The target was a toxin-antitoxin system YwqK family antitoxin from a Verrucomicrobiales bacterium.

Target sequence: MGFNYYLLLSVLWQAFLFECSSPAESEINSDNQSKLRTNLKNLDIIGDGPDLENPIFVKKNTQTPVSLKVFENYKSGQKKAIGSLKNGKHQGSWFYWYESGEKKCDINFLNGNRHGVWIFWHKNGERKYIGKYSNGKMDGHWIYWHENGNKRFEGSFKEGKMSNGKYWNSKGETVNSLKEAK

Starting minibinder: MKLTPDELMRKAYKLARRLFREGKLDEDDAYEITDEDGNTYTVLLEAQDDPLFPILIVFIEEEEE

This is the structural model for those sequences.
């Protein structure tokens, strides 16, 4: 009998893993040692009520909130989201991508609430939305664009309430509502 | 009485989550929310594949009563 097939496969697998670890990746991780990046799917989520109001990310199989850098990938392995959690809540800058690899949004949170500048792009790279949140509410100047780069909406918000607004269809013609702005 | 912005945001989140789970959410369509007093609100819903923050309500238009 003599040859251990499983031992040979283990050695080849370790050599493969060793070659996939590059000095640049190792140096990057060393430079960012304050927090490890954790896949969001390896966390549990708790919250209030059936709709998970006030959701909090916790260590798997615990109720301990986490504070760490996180990421999420599509099933294809493509990058989906990168950001941070603080006490289990979205915190600071968050970046999302379409599965095809284009930037989707650059958004901000403060203690789990929408906060700061929020920017979205269409898949084709044209701007989609730009505006600001304060305390979870739309605040200040907001602009929306059609996929062709023409404006769709422009208006001002205070504490989530629109104080004015203009609407355009994709041909650039003024219209009177969001429904007409196609 | 009209919904407050927070109440409307919560209703918009619920609507968007339901539509997303059903595969019916279209980010370019405007949707309507009607309150108990018959006021209507037009919302634009952003789809995400994150069950807790998949929905970004970028615009909420109040229709005239």
């Amino acid at each position: 009998m003599g040859f251990n097939y499983y031992l040979l496969l283990s050695v080849l697998w370790q050599a493969f893993l060793f070659e996939c670890s590059s000095p640049a990746e190792s140096e990057i991780n060393s430079d960012n040692q304050s927090k490890l990046r954790t896949n969001l799917k390896n966390l549990d989520i708790i919250g209030d009520g059936p709709d998970l109001e006030n959701p909090i990310f916790v260590k798997k199989n615990t109720q301990t909130p986490v504070s760490l850098k996180v990421f999420e990938n599509y099933k294809s392995g493509q990058k989906k989201a990168i950001g941070s959690l603080k006490n289990g809540k979205h915190q600071g800058s968050w970046f999302y991508w379409y599965e095809s690899g284009e930037k989707k949004c650059d958004i901000n949170f403060l203690n789990g609430n929408r906060h700061g500048v929020w920017i979205f792009w269409h898949k084709n790279g044209e701007r989609k939305y730009i505006g600001k949140y304060s305390n979870g509410k739309m605040d200040g100047h907001w602009i929306y664009w059609h996929e062709n780069g023409n404006k769709r909406f422009e208006g001002s918000f205070k504490e989530g309430k629109m104080s004015n607004g203009k609407y355009w269809n994709s041909k650039g013609e003024t219209v009177n509502s969001l429904k007409e702005a196609k | 009485m009209k919904l407050t912005p927070d109440e409307l945001m919560r209703k918009a989140y619920k609507l968007a989550r339901r539509l997303f789970r059903e595969g019916k959410l279209d980010e370019d369509d405007a949707y309507e929310i009607t309150d108990e007093d018959g006021n209507t609100y037009t919302v634009l819903l952003e789809a995400q594949d994150d069950p807790l923050f998949p929905i970004l309500i970028v615009f909420i238009e109040e229709e005239e009563e």

All structures and binding effects were computed from predicted interfaces, not measured.

Candidate 1 made p.Gln48Ile in a binder loop, where the glutamine had only grazed target Tyr96, Lys104 and Phe120. Scoring the change suggested better predicted binding, and it became the running best. Ile48 settled against target Tyr96 and Phe120, whose aromatic rings probably suited a branched hydrocarbon better than a polar amide.

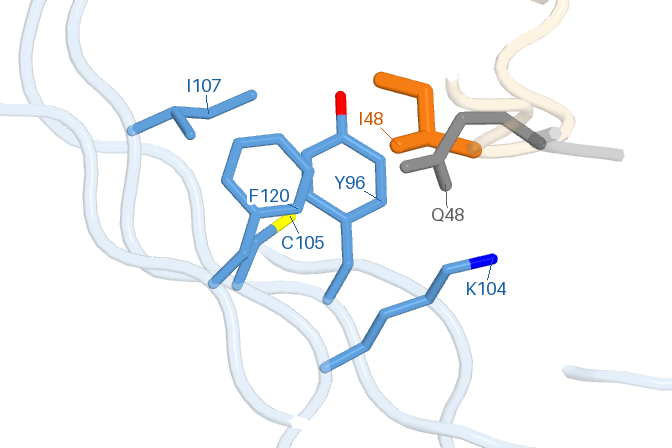
Binder p.Gln48Ile near target Tyr96, Lys104 and Phe120, with the old side chain gray, the new one orange and target residues blue. Dashes in these pictures mark polar contacts in a single prediction; the discussion ignores those that don't recur across predictions.

Candidate 2 tried p.Ala30Val/p.Pro51Arg/p.Phe59Leu. In the binder's loops, Ala30 had touched target Leu178, and Pro51 target Leu40, Phe57 and Glu72. Phe59, on strand 3, had lain against a hydrophobic target patch including Phe153, Phe157 and Met162. Introducing the three increased predicted affinity, and all were kept. Val30 reached target Lys179 as well as Leu178, and Arg51 formed a salt bridge with target Glu72, while Leu59 only skimmed the patch. Added packing and charge pairing may have helped, but no change was isolated.

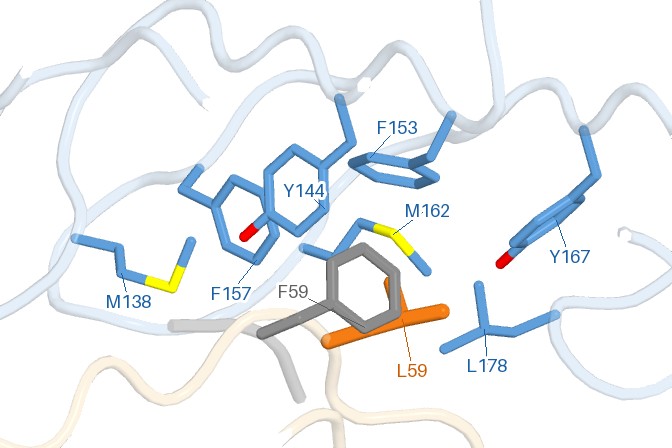
Binder p.Phe59Leu among target Phe153, Phe157 and Met162.

Candidate 3 was p.Leu44Gly/p.Arg51Lys/p.Leu59Phe. Binder Leu44, on strand 2, had rested on target Tyr129, Tyr144 and Leu178; Arg51 had paired with target Glu72, and Leu59 had brushed target Phe157 and Met162. With these changes, the binder was predicted to be poorer than the running best. Gly44 and Phe59 held no lasting contact, and Lys51 hardly reached target Glu72. Glycine, which removes packing and tends to destabilize strands, was a plausible cause.

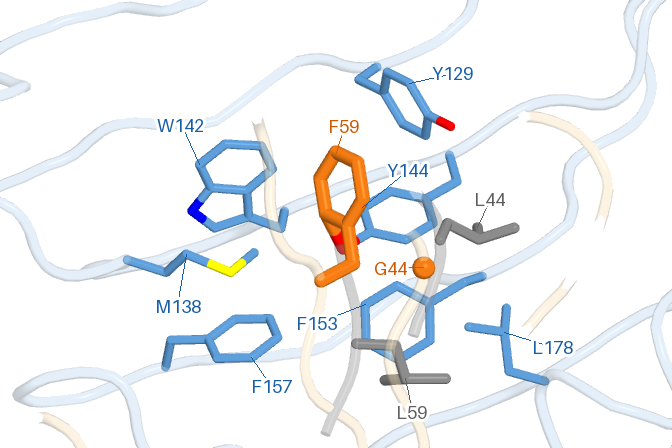
Binder p.Leu44Gly/p.Leu59Phe near target Tyr129, Tyr144, Phe157 and Leu178.

Candidate 4 made p.Leu44Arg alone, replacing the same leucine against target Tyr129, Tyr144 and Leu178. In summary, the predicted direction for binding was downward. Arg44 kept those contacts and added a hydrogen bond to target Tyr129, but brought positive charge close to target Lys128 and Arg152. Repulsion probably outweighed the new bond.

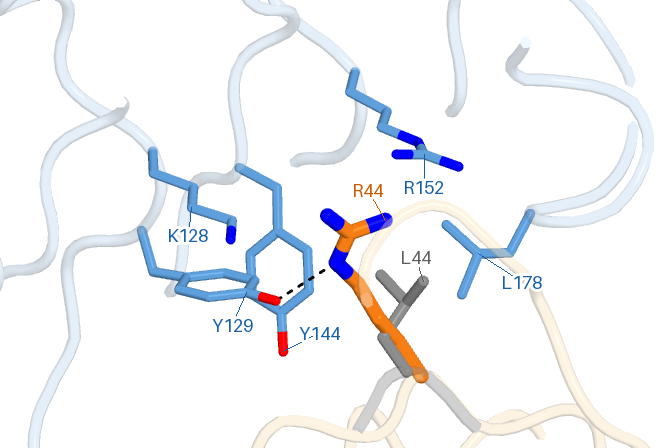
Binder p.Leu44Arg beside target Lys128, Tyr129 and Arg152.

Candidate 5 combined p.Pro5Ile/p.Tyr13Arg/p.Leu59Ser/p.Glu63Gln. On the binder's helix, Pro5 had touched target Gly160 and Lys161, and Tyr13 had grazed target Arg114. Leu59 had skimmed the hydrophobic patch, and loop residue Glu63 had no steady partner. Scoring suggested essentially unchanged predicted binding, so the running best stood. In a shifted pose, Ile5 added target Lys137, while Arg13 paired with target Glu53 but sat near the target's positive Arg114. Ser59 made only faint contact and Gln63 none that lasted. Gains and costs may have cancelled.

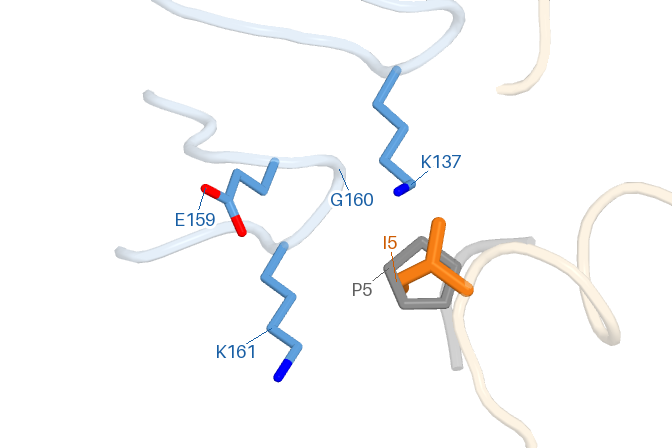
Binder p.Pro5Ile near target Lys137, Gly160 and Lys161.

Candidate 6 made p.Asp6Glu/p.Arg10Gly/p.Ile55Lys/p.Leu59Asp. On the helix, Asp6 had paired with target Lys137 and Arg10 had brushed target Glu53. The loop backbone at Ile55 had hydrogen-bonded to target Arg114, and Leu59 had bordered the hydrophobic patch. Introducing the set decreased predicted affinity. Glu6 kept its salt bridge, but Gly10 lost contact, Lys55 lost the backbone bond and Asp59 only grazed target Leu178. A carboxylate beside nonpolar residues, a lysine near an arginine and a glycine within a helix were all possible liabilities.

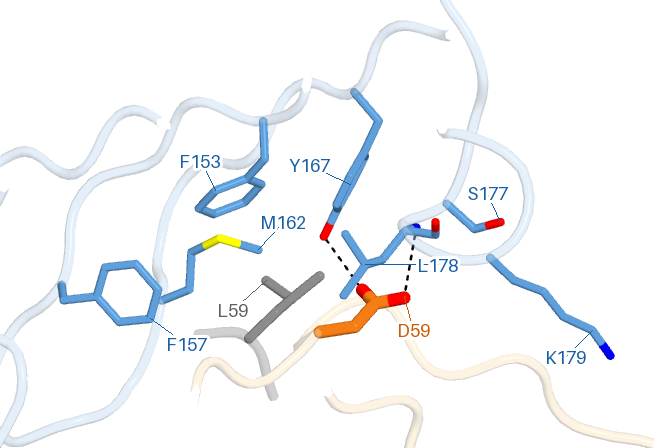
Binder p.Leu59Asp near target Phe153, Phe157, Met162 and Leu178.

Candidate 7 changed three loop residues, p.Glu27Leu/p.Arg51Ser/p.Glu61Arg. Glu27 had lightly touched target Lys104, Lys128 and Tyr129, Arg51 had paired with target Glu72, and Glu61 had grazed target Tyr167. The prediction was a likely poorer binder than the running best. Leu27 and Ser51 had no stable partners, and Arg61 only brushed target Met162 and Tyr167. The loss of complementary charges may have contributed, though the three effects could not be separated.

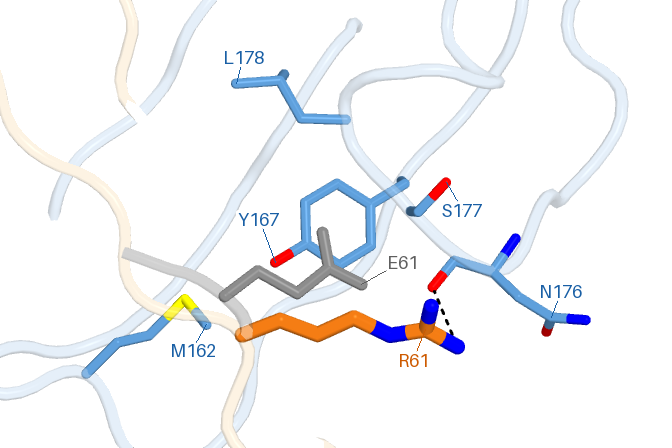
Binder p.Glu61Arg beside target Met162 and Tyr167.

Candidate 8 was p.Asp6Tyr/p.Ile48Asp/p.Phe53Tyr/p.Leu59Ile. Asp6 had paired with target Lys137, and Ile48 had covered target Tyr96 and Phe120 while its backbone bonded to target Lys104. Loop residue Phe53 had grazed target Asp51, and Leu59 the hydrophobic patch. The direction of predicted binding was steeply downward. The pose shifted, and Asp48 traded its aromatic contacts for a salt bridge with target Lys104. Tyr6 lost the ion pair, Tyr53 met target Pro55, Phe57 and His90, and Ile59 stayed peripheral. Lost packing at position 48 was a likely contributor, consistent with candidate 1.

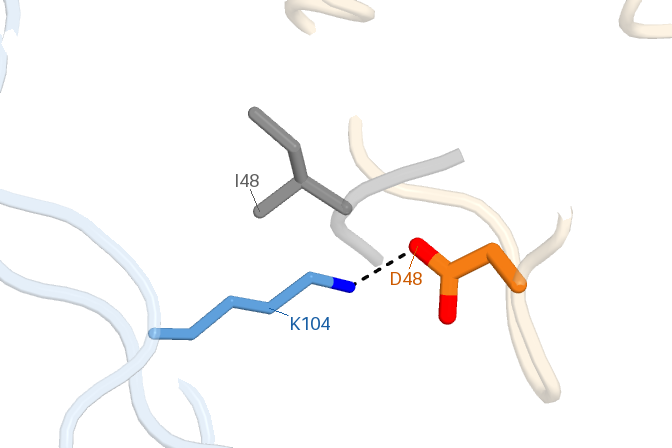
Binder p.Ile48Asp by target Lys104, with the old binder laid onto the new pose.

Candidate 9 made p.Arg51Ile alone, removing the loop arginine that had paired with target Glu72. Scoring suggested about the same predicted binding, and the change was not kept. Ile51 only brushed target Ile45 and Glu72, while binder Glu46 gained a hydrogen bond to target Tyr129 and binder Phe53 met target Pro55. The salt bridge therefore seemed either dispensable or replaceable by contacts elsewhere.

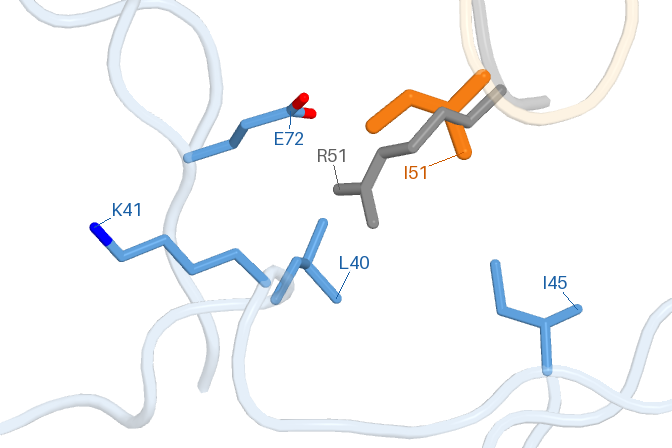
Binder p.Arg51Ile near target Leu40, Ile45 and Glu72.

Candidate 10 tried p.Met9Val/p.Arg51Ser/p.Ile57Met. Met9, on the helix, had leaned on target Arg114, Arg51 had paired with target Glu72, and Ile57, on strand 3, had grazed target Tyr133, Met138 and Tyr144. Introducing these changes lowered predicted affinity. Val9 lost contact, and Ser51 and Met57 made only glancing ones. Given candidate 9, the missing salt bridge seemed an incomplete explanation; valine's shorter reach and weaker helix preference may also have mattered.

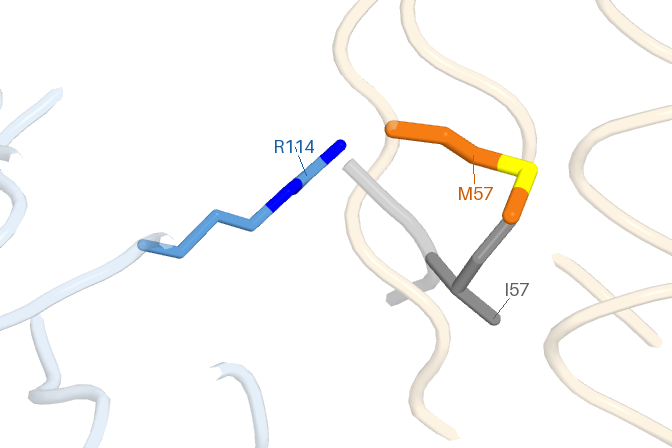
Binder p.Ile57Met by target Arg114, with the old binder laid onto the new pose.

Candidate 11 was p.Pro5Gln/p.Leu56Phe/p.Ile57Gln. Pro5 had touched target Gly160 and Lys161. On strand 3, Leu56 had sat against target Phe120, Tyr129, Tyr133 and Trp142, while Ile57 had only skirted target Tyr133, Met138 and Tyr144. This binder was predicted to be better than the running best, and replaced it. The pose shifted: Gln57 lay against target Tyr129 and Trp142 and hydrogen-bonded to target Tyr133 and Tyr144. The Phe56 backbone bonded to target Arg114, and Gln5 to the backbone of target Gly160. An amide plausibly suited the tyrosine hydroxyls, although the gain belonged to the set.

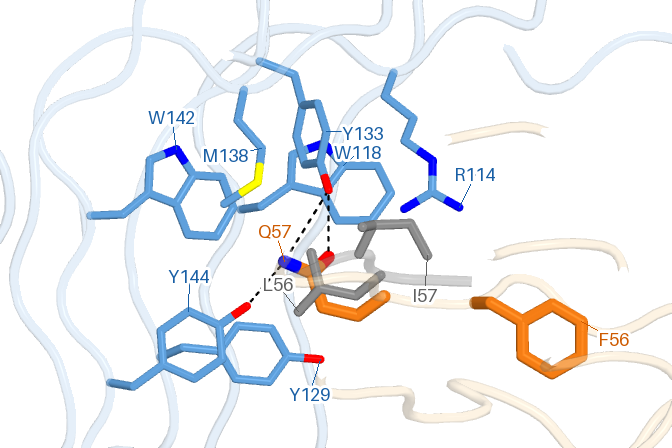
Binder p.Leu56Phe/p.Ile57Gln among target Arg114, Tyr133, Trp142 and Tyr144, with the old binder laid onto the new pose.

Candidate 12 made p.Gln5Asp/p.Asp49Met/p.Glu61Tyr. Gln5 had bonded to target Gly160. In the loops, Asp49 had touched target Tyr96, and Glu61 had lain against target Tyr167, Ser177 and Leu178, hydrogen-bonding to that leucine's backbone. In summary, predicted binding moved sharply downward. Asp5 merely grazed target Lys161, Met49 met target Lys80, and Tyr61 rested on target Met162 and Tyr167. Both bonds to the target backbone were gone, as was binder Asp50's salt bridge with target Lys80, and the new packing apparently could not replace them.

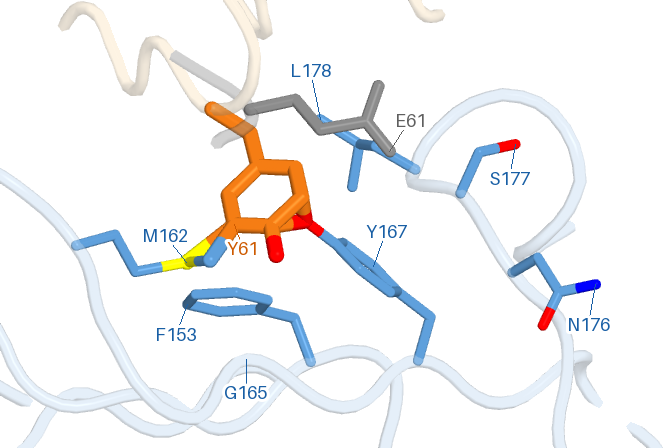
Binder p.Glu61Tyr near target Met162, Tyr167 and Leu178.

Candidate 13 combined p.Gln5Arg/p.Glu46Asp/p.Phe56Met/p.Glu62Val. Gln5 had bonded to target Gly160, Glu46 on strand 2 to target Lys128 and Tyr129, and the Phe56 backbone to target Arg114. Loop residue Glu62 had rested on target Met162. Scoring suggested poorer predicted binding. All those polar bonds survived, though Val62 loosened its contact and binder Asp49 came near the target's like-charged Glu72. The contacts did not clearly explain the decline.

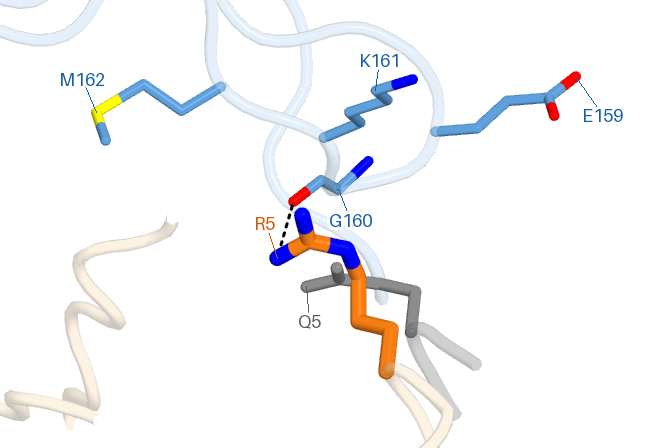
Binder p.Gln5Arg beside target Gly160 and Lys161.

Candidate 14 tried p.Arg10Lys/p.Arg17Tyr/p.Leu52His/p.Phe53Pro. On the binder's helix, Arg10 had lacked a steady partner and Arg17 had paired with target Asp51 and Glu53. In the loop, binder Leu52 had been unengaged and binder Phe53 had touched target Ile45 and Leu52. Introducing the four raised predicted affinity, and they were carried forward. Lys10 took over the salt bridge to target Glu53, Tyr17 lay on target Pro50 and Pro53 on target Leu52, while His52 remained free. Ring-to-ring packing and a stiffer loop may have helped, though neither was tested alone.

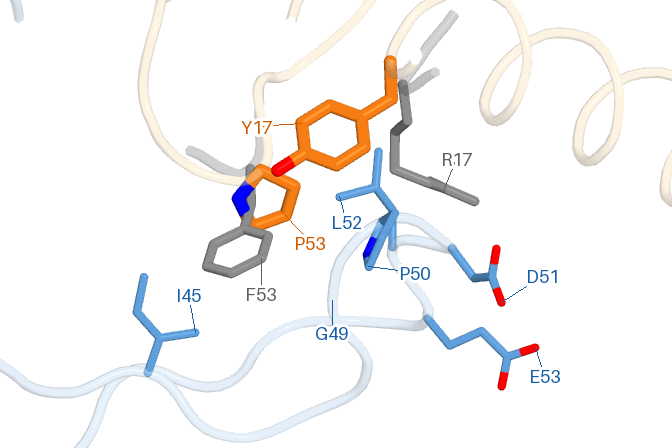
Binder p.Arg17Tyr/p.Phe53Pro near target Pro50, Asp51, Leu52 and Glu53.

Candidate 15 was p.Ala47Lys/p.Arg51Pro/p.Gln57Thr. Ala47, on strand 2, had grazed target Lys104, Arg51 had engaged target Leu40 and Glu72, and Gln57 had bonded to target Tyr133 and Tyr144. The prediction was a far poorer binder than the running best. Thr57 touched and bonded to target Tyr129 only, Pro51 lost the salt bridge, and Lys47 gained a backbone bond to target Lys104 while placing like charges together. Threonine was probably too short to span the tyrosines, and repulsion may have added to the cost.

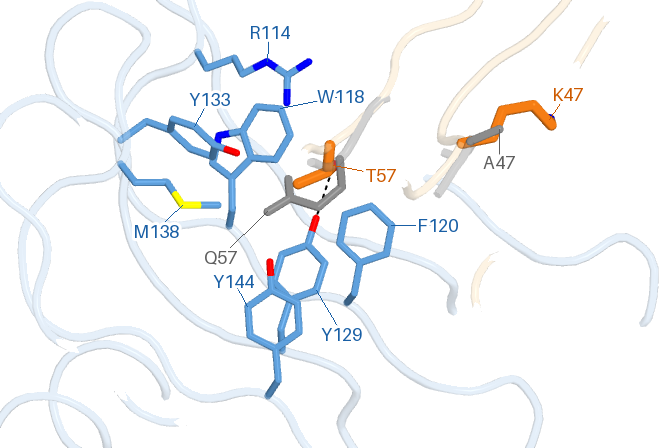
Binder p.Ala47Lys/p.Gln57Thr with target Phe120, Tyr129, Tyr133 and Tyr144.

Candidate 16 made p.Thr42Ser on strand 2, where the threonine had touched target Leu178. Predicted binding showed no clear direction, and Thr42 stayed. Ser42 held the same contact, and binder Glu32 gained a salt bridge with target Lys179. The threonine's methyl group appeared to matter little.

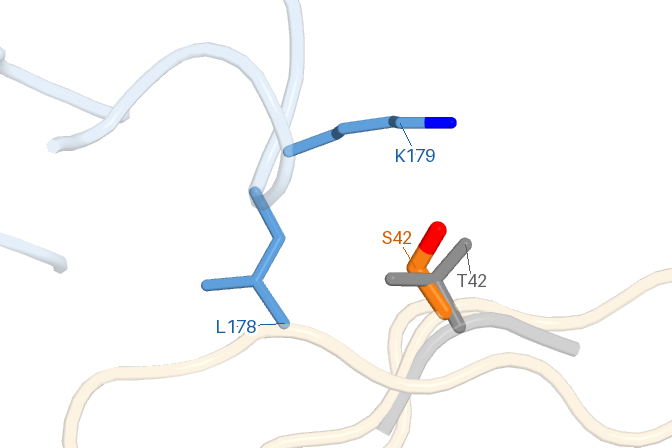
Binder p.Thr42Ser beside target Leu178 and Lys179.

Candidate 17 combined p.Tyr13Phe/p.Asp28Trp/p.Ile60Phe. Tyr13 on the helix had hydrogen-bonded to target Arg114, the loop backbone at Asp28 had bonded to target Arg152, and Ile60 on strand 3 had brushed target Met162. Scoring suggested poorer predicted binding. Phe13 lay against target Glu53 and Arg114, and Trp28 against target Tyr144 and Arg152, but both hydrogen bonds disappeared, and Phe60 stayed marginal. Binder Thr42, Leu44 and Glu46 each lost some packing, perhaps because the bulky tryptophan displaced their strand.

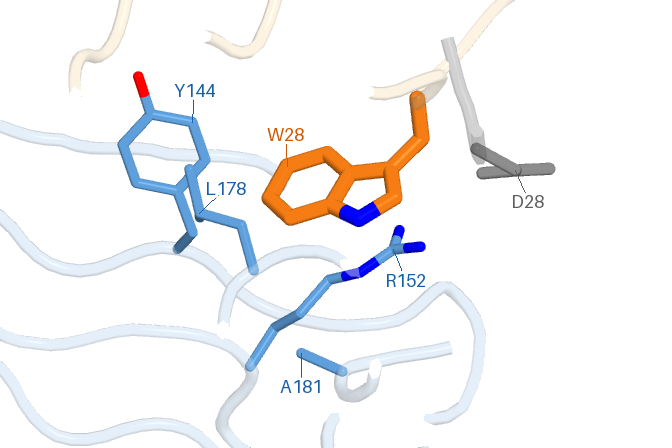
Binder p.Asp28Trp near target Tyr144 and Arg152.

The overall best was candidate 14, which also carried the changes from candidates 1, 2 and 11. It was predicted to bind far better than the starting design, with a confidently modelled interface.

Final sequence: MKLTQDELMKKAYKLAYRLFREGKLDEDDVYEITDEDGNTYTVLLEAIDDRHPPIFQVLIEEEEE

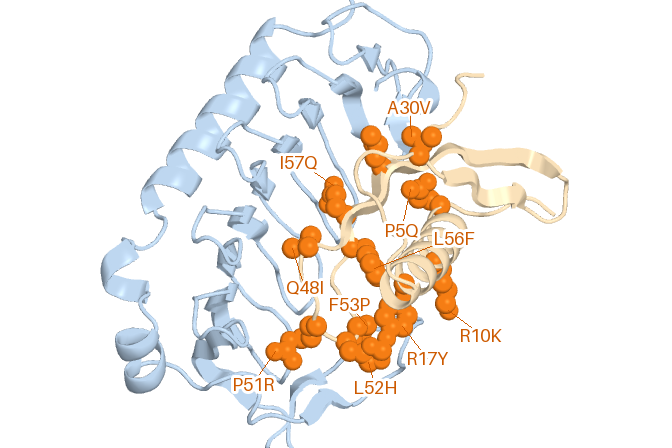
The final complex, with the target pale blue, the binder pale orange and side chains that differ from the start as orange spheres.

The predictions favored aliphatic side chains against the target's aromatic rings, most clearly binder Ile48 on target Tyr96 and Phe120, and binder Leu44 on target Tyr144. Grouped changes also favored polar side chains long enough to reach their partners: Gln57 for target Tyr133 and Tyr144, Glu61 for target Tyr167 and the Leu178 backbone, and Gln5 for the backbone of target Gly160. Around these, binder Tyr17, Val30, Pro53 and Leu59 supplied packing, acids at 6, 27 and 46 met target lysines, and Lys10 met target Glu53. Binder position 42 tolerated serine, and position 51 isoleucine.

The predictions disfavored positive charge at binder position 44, beside target Lys128 and Arg152. Less certainly, since the changes came in groups, they argued against glycine at 44, lysine at 47, aspartate at 48 or 59, a shorter side chain at 57, and trading hydrogen bonds for aromatic packing at 13, 28 or 61.